The target is an anti-sigma factor antagonist from Micromonosporaceae. Its binding site is a set of helices and adjoining loops, where nonpolar side chains lie among serines and charged, mostly acidic, residues. The binder is a helical miniprotein of 76 residues.

Target sequence: MRIVRLDDGPVTRLQLAGELDLDTGDEFEEQVARVLGDRPGELIVDLGAVTFCDSSGIDVLLAAWETAAKARVGFRVTRATGIVLRSLTVTGVHDLLSGSDREPADGRA

Starting binder sequence: GVSRADQEAIYRYIAEAFEEEVARNAGDPERAAEYRRQRERFLDNLRHQPRPSRLQERLARQLRERARREARRRGA

A model of the two together, with the target as the first chain:
Amino acid sequence: MRIVRLDDGPVTRLQLAGELDLDTGDEFEEQVARVLGDRPGELIVDLGAVTFCDSSGIDVLLAAWETAAKARVGFRVTRATGIVLRSLTVTGVHDLLSGSDREPADGRA
Amino acid sequence: GVSRADQEAIYRYIAEAFEEEVARNAGDPERAAEYRRQRERFLDNLRHQPRPSRLQERLARQLRERARREARRRGA
């Protein structure tokens, strides 16, 4: 897995590429800890280049979401597509992790 | 936490959800095969975790709540 960190003002984006699973989750968790130590306003996890995500991968995303909440840092995942989007949707965590109630449900509540 | 019965219910729930995706893509054999491989990888990972995961805790809670709701409807 490759992880690219991009900082844009109060927003930090982690762009992930490859597979997010048991073998790669520790690297992701380490990068999240570094980002949250800097106390950004928001952490965005970009899943656009992720090709597979299993139960272990979802666990580390949920852990990041919980840790960011404790640190009062905004958190969301973005750009999940294909099989990764299906994994997040089937397991019921996509709305939670994507912040869809904050997306512009386009001015809708 | 997550009992053995909870783990079996989670496994079946996810297996059925992926099977529905395979069926929806029956007209595209390559995509259906891809979803079938994804289902196998996901379920294999789920069965081989050494302890209940955050995802399993969330799903177990959801499935138990769903079952209680359905039992109340039958009892009403």
């Amino acid at each position: 897995m490759r992880i690219v960190r991009l900082d844009d003002g109060p927003v930090t984006r982690l762009q992930l590429a490859g597979e997010l699973d048991l073998d790669t989750g520790d690297e992701f968790e380490e990068q999240v800890a570094r980002v949250l130590g800097d106390r950004p306003g928001e952490l965005i996890v970009d899943l656009g280049a992720v090709t597979f995500c299993d139960s272990s991968g979802i666990d580390v995303l949920l852990a990041a979401w919980e840790t960011a909440a404790k640190a009062r840092v905004g958190f969301r995942v973005t750009r999940a597509t294909g099989i990764v989007l299906r994994s997040l949707t089937v397991t019921g965590v996509h709305d939670l992790l994507s912040g869809s109630d904050r997306e512009p449900a386009d001015g809708r509540a | 936490g997550v009992s053995r019965a909870d783990q079996e219910a989670i496994y079946r729930y996810i297996a059925e959800a992926f099977e529905e995706e395979v069926a929806r893509n029956a007209g595209d054999p390559e995509r259906a095969a891809e979803y079938r491989r994804q289902r196998e990888r996901f379920l294999d990972n789920l069965r081989h975790q050494p302890r209940p995961s955050r995802l399993q805790e969330r799903l177990a809670r959801q499935l138990r709540e769903r079952a209680r709701r359905e039992a109340r409807r039958r009892g009403a």

All structures and effects described here are computed rather than measured, with each outcome resting on a score for the predicted interface. Each variant is made from, and compared with, the best design so far, called the parent. Substitutions are always in the binder.

## Variant 1: S53R

S53, in the loop before binder helix 3, hydrogen bonds to target D59. With arginine here, predicted binding is essentially unchanged, and the parent is kept. R53 bonds to D59 through its backbone. Binder F18 and P52 gain packing while N45 loses hydrogen bonds to target S55 and S56, so gains and losses may cancel.

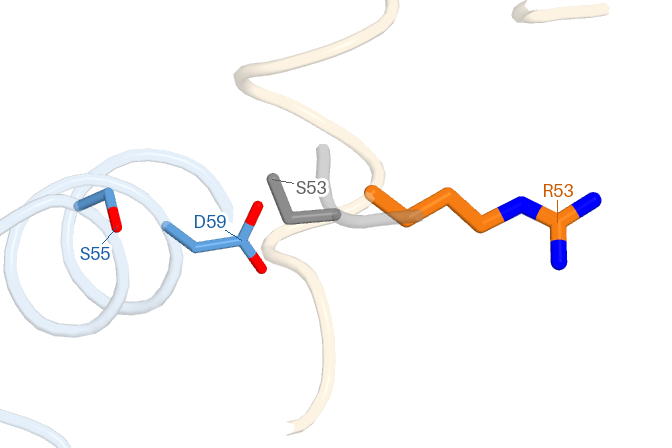
S53R beside target S55 and D59, with the old side chain gray, the new one orange and target residues blue. Throughout, dashed lines are the polar contacts of just the one model drawn; the text follows the consensus of the predictions, so the two can differ.

## Variant 2: F18I and R54Y

F18 in binder helix 1 grazes target S87 and V90. R54 in helix 3 lies against target D59, L62 and A63 and forms a salt bridge with E66. When they become isoleucine and tyrosine, the modelled interface deteriorates. No reliable pose emerges, so contacts cannot explain the result or divide it between the substitutions.

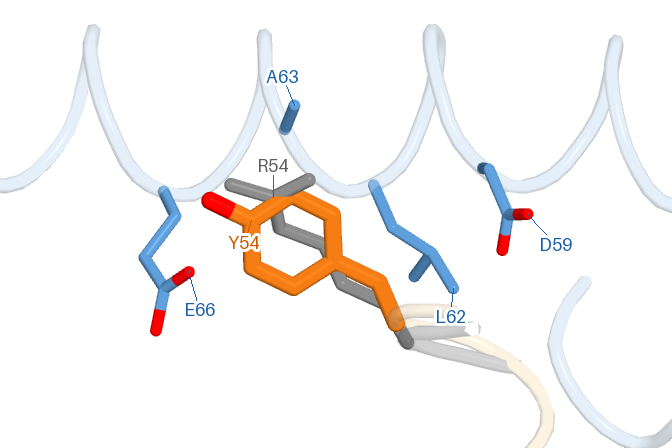
R54Y with target D59, L62, A63 and E66.

## Variant 3: I14S and L55T

Two nonpolar side chains become smaller and polar. I14 in helix 1 lightly touches target V90 and T91, while L55 in helix 3 nestles against target S55, I58 and T91. The variant is predicted to bind more weakly. T55 hydrogen bonds to target D59 but packs only against I58, and S14 merely brushes V90. Reduced nonpolar contact at either position is a plausible cause.

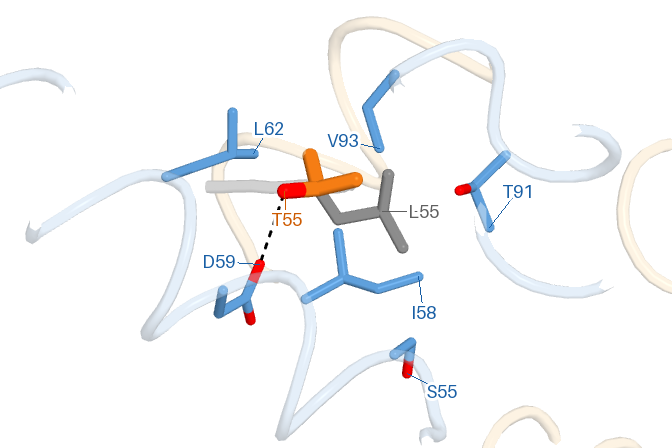
L55T among target S55, I58, D59 and T91.

## Variant 4: R41M and R54H

R41 in helix 2 pairs with target E19 and rests on F52, while R54 pairs with target E66. Replacing them with methionine and histidine reduces predicted binding. M41 still meets F52 and H54 hydrogen bonds to E66, but both salt bridges are gone, as is the bond from binder Q49 to target S56. The new side chains apparently offer too little in exchange.

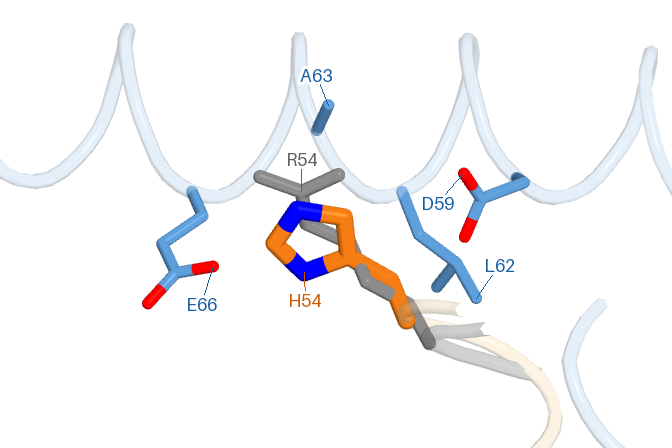
R54H near target D59, L62, A63 and E66.

## Variant 5: L55N

The leucine that contacts target S55, I58 and T91 becomes asparagine, similar in size but polar. This substitution is predicted to destabilize the complex severely, and the binder cannot be placed with confidence. An amide is costly to remove from water unless it finds hydrogen-bond partners, which probably makes it a poor neighbor for target I58.

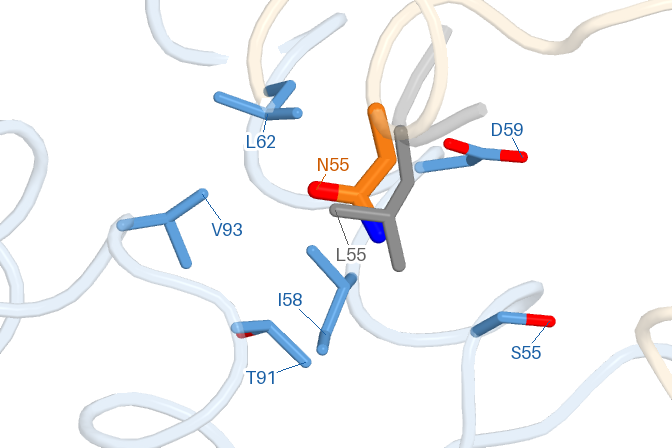
L55N with target S55, I58, D59 and T91.

## Variant 6: F18Q and L59S

Polar residues replace F18, at the edge of target S87 and V90, and L59, which reaches target T91 from helix 3. The variant is inferior by the score, and its pose is uncertain. Either substitution could remove nonpolar contact with the target or loosen the binder's own fold.

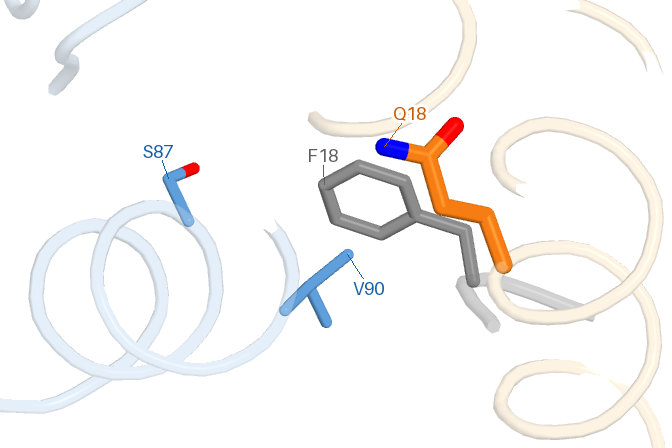
F18Q near target S87 and V90, with the variant laid onto the parent's pose.

## Variant 7: R41Y and R54L

Tyrosine and leucine replace the arginines that pair with target E19 and E66. Predicted binding stays about level, and the parent is retained. Y41 lies on target F52, while L54 packs against target L62, A63 and E66 and keeps the backbone hydrogen bond to D59. Both salt bridges vanish, as in variant 4, which suggests that suitable packing can compensate for them.

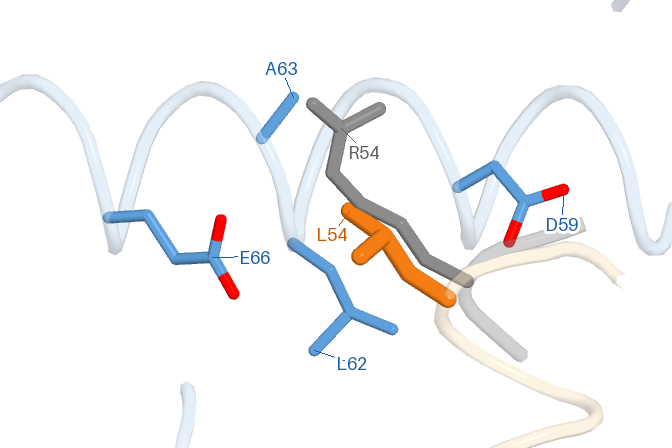
R54L beside target D59, L62, A63 and E66.

## Variant 8: F18R and R54K

F18, in light contact with target S87 and V90, becomes arginine, and R54, the partner of target E66, becomes lysine. The modelled interface deteriorates sharply, leaving no dependable pose. Because lysine preserves the charge at position 54, the new charge at position 18 is the likelier cause, although neither is tested alone.

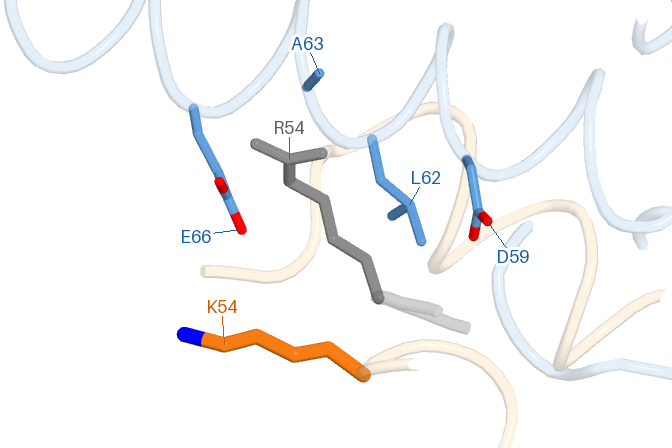
R54K near target D59, L62, A63 and E66, with the variant laid onto the parent's pose.

## Variant 9: F42N and L46Y

Both substitutions fall in helix 2, where F42 spans target D54, S55, I58, S87 and T91, and L46 touches target S55. Predicted binding is reduced. N42 offers a hydrogen bond to the S55 backbone in place of the ring's broad packing, and Y46 finds no lasting contact. Binder R41 also switches its salt bridge from target E19 to D54. Removing the ring probably leaves the center of the site underfilled, though L46Y may contribute.

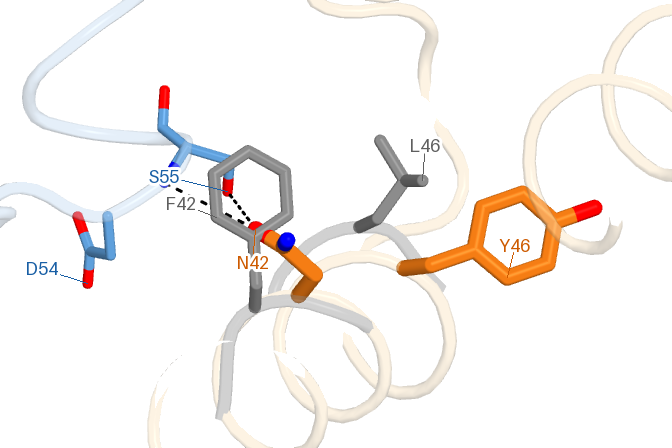
F42N and L46Y near target D54 and S55, with the parent laid onto the variant's pose.

## Variant 10: Q38N

Q38 in helix 2 packs against target F52 and I83 and hydrogen bonds to S87. With asparagine, one methylene shorter, the binder is predicted to bind more tightly, and this variant becomes the parent. N38 keeps the same partners, while binder F18 gains packing with target S87 and binder F42 with target C53. The shorter amide may let these rings settle closer.

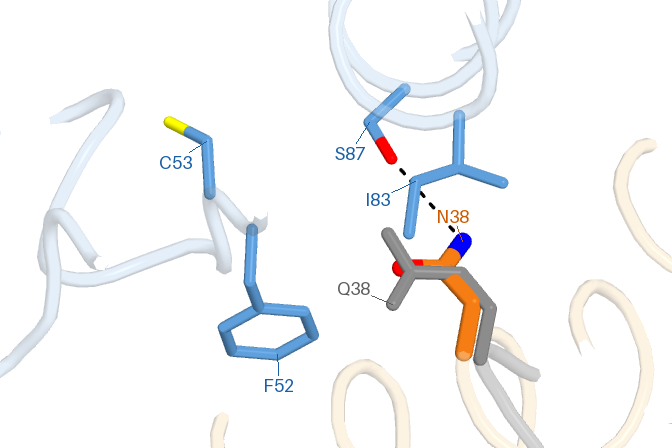
Q38N among target F52, C53, I83 and S87.

## Variant 11: Y35L and R41H

Y35 in helix 2 covers target I83 and R86, and R41 contacts target E19 and F52. With leucine and histidine in their places, the variant is far inferior by the score. L35 no longer reaches I83, and H41 touches target F52 and D54 without a salt bridge. Binder F18 also loses its packing with target S87. Since variant 7 tolerates losing the E19 pairing, the missing tyrosine ring may matter more, but the effects are not separated.

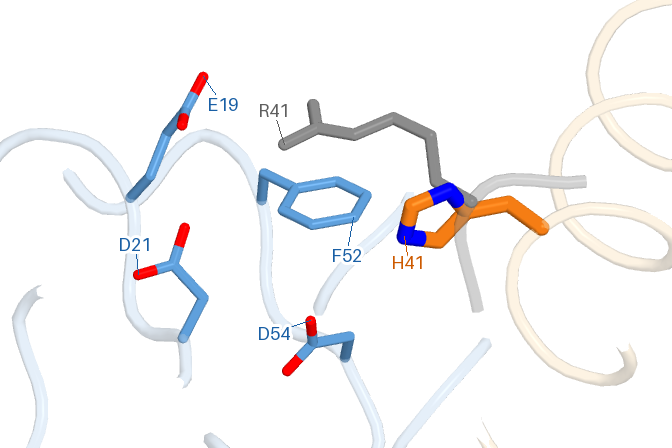
R41H with target E19, D21, F52 and D54.

## Variant 12: F18V and N38D

Valine replaces F18, which now packs against target S87 and V90, and aspartate replaces N38, which hydrogen bonds to S87. Predicted binding is greatly reduced. V18 only skims V90, and D38 stays against target F52 and I83 but loses the hydrogen bond. Both the lost ring and a charge placed beside nonpolar groups could be responsible.

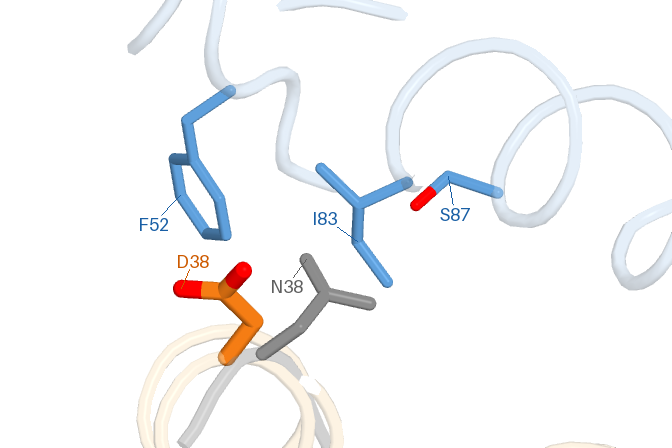
N38D beside target F52, I83 and S87.

## Variant 13: L55F

Phenylalanine replaces the leucine lying against target S55, I58 and T91. The variant is predicted to bind more weakly. F55 retains those partners, but binder N45 loses its hydrogen bond to the backbone of target S56. The bulkier ring may shift the binder, and together with variants 3 and 5 this suggests a need for both nonpolar character and leucine's dimensions.

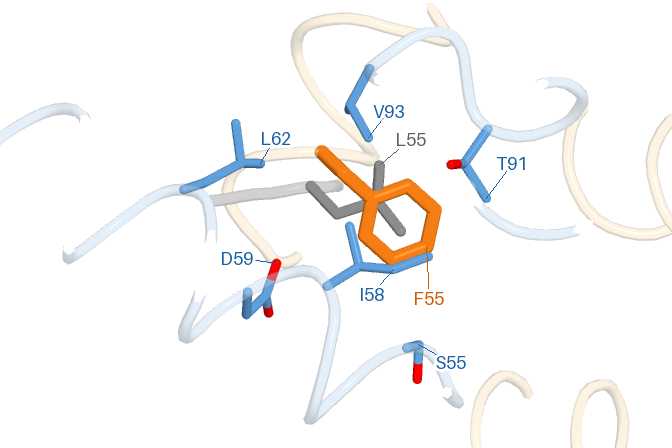
L55F among target S55, I58, D59 and T91.

## Variant 14: E34Y

E34 in helix 2 leans on target I83. Changing it to tyrosine is predicted to destabilize the complex. Y34 touches the same residue and no other contact changes, so the contacts leave this outcome unexplained.

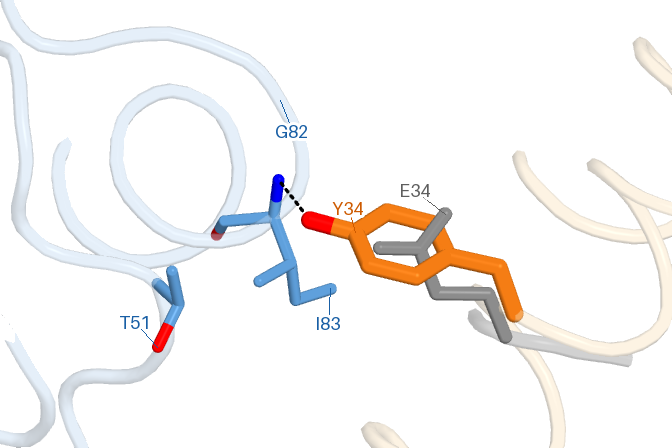
E34Y near target T51, G82 and I83.

## Variant 15: F42W and Q49N

Tryptophan replaces F42, which contacts target C53, D54, S55, I58, S87 and T91. Asparagine replaces loop residue Q49, which in this parent only brushes target S55 and S56. The modelled interface improves, and both substitutions are carried forward.

W42 keeps the old ring's partners, reaches target F52, and hydrogen bonds to S87 and the C53 backbone. N49 makes no persistent contact, and binder N45 loses its bonds to the target backbone. The indole, with its larger surface and polar NH, is the likely source of the gain, though no variant isolates it.

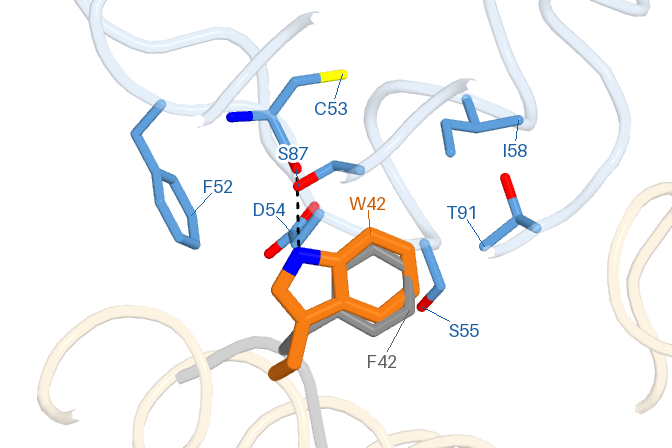
F42W among target F52, C53, D54, S55, I58, S87 and T91.

## Variant 16: R54W

R54, which lies along target L62 and A63 and pairs with E66, becomes tryptophan. The result is inferior by the score. W54 packs against target D59, L62 and E66, but the salt bridge and A63 contact disappear, and binder R58 loses its packing with L62. Leucine is tolerated here in variant 7, so awkward bulk may matter more than lost charge.

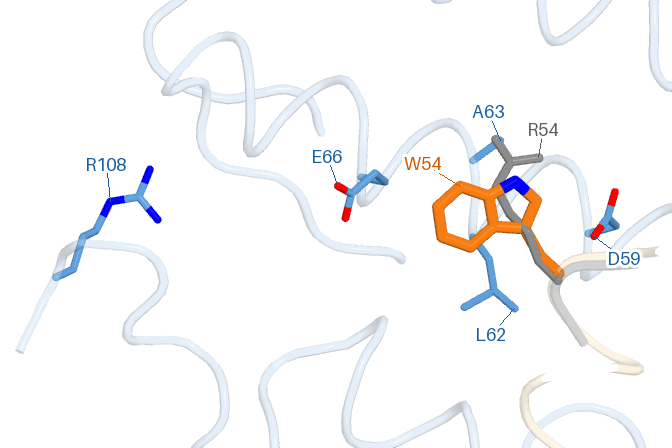
R54W with target D59, L62, A63 and E66.

## Variant 17: E21D and S53G

E21 in helix 1, which forms a salt bridge with target R86, is shortened to aspartate. S53, which hydrogen bonds to target D59, becomes glycine. Together they are predicted to stabilize the complex, and both are kept. Binder D21 preserves the salt bridge, while G53 hardly contacts D59. Binder N49 gains a hydrogen bond to target S56 as N45 loses one to target S55. Glycine may let the loop relax, or the shorter acid may suit R86 better, but the contacts do not settle the question.

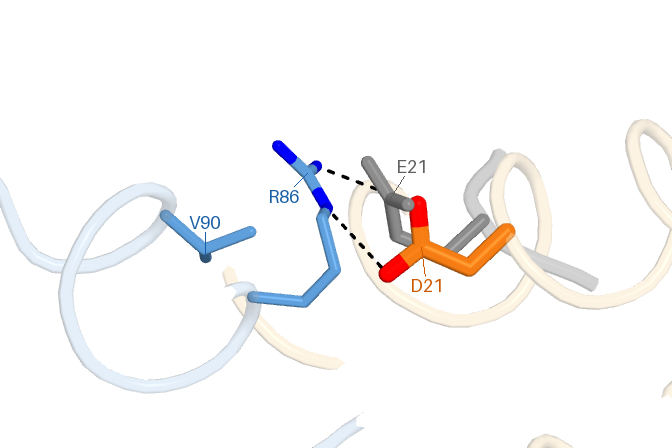
E21D beside target R86 and V90.

## The resulting design

The best design is variant 17, which carries E21D, Q38N, F42W, Q49N and S53G. It is far superior to the starting binder by the score, and its interface is predicted with confidence.

Final binder sequence: GVSRADQEAIYRYIAEAFEEDVARNAGDPERAAEYRRNRERWLDNLRHNPRPGRLQERLARQLRERARREARRRGA

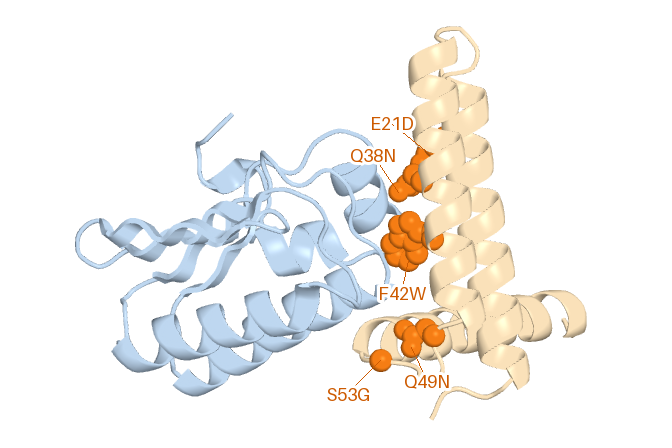
The whole final complex, with the target pale blue, the binder pale orange and side chains that differ from the start as orange spheres.

At the center of this site, the predictions favor a large aromatic residue at binder position 42, with tryptophan supplying both broad packing and hydrogen bonds to target C53 and S87. They favor leucine at 55, against target I58 and T91, and a short neutral amide at 38, beside target I83. Binder F18 and Y35, covering target I83, R86, S87 and V90, appear worth keeping: every variant that replaces either fares worse, although each also carries a second substitution.

Around this core, the favored design matches polar groups. Binder D21 pairs with target R86, binder R41 with target E19 and D21, and binder R54 with target E66. Binder N45 and N49 hydrogen bond to target S56, and the backbone at the start of helix 3 bonds to target D59. The arginines are not indispensable, since tyrosine at 41 with leucine at 54 does about as well in the starting binder.

The predictions argue against small polar residues at 42 or 55, charges at 18 or 38, and bulky rings at 34, 54 or 55, with the clearest evidence at the last three positions, where substitutions are tested alone. What they favor is a closely fitted nonpolar core bordered by complementary polar side chains.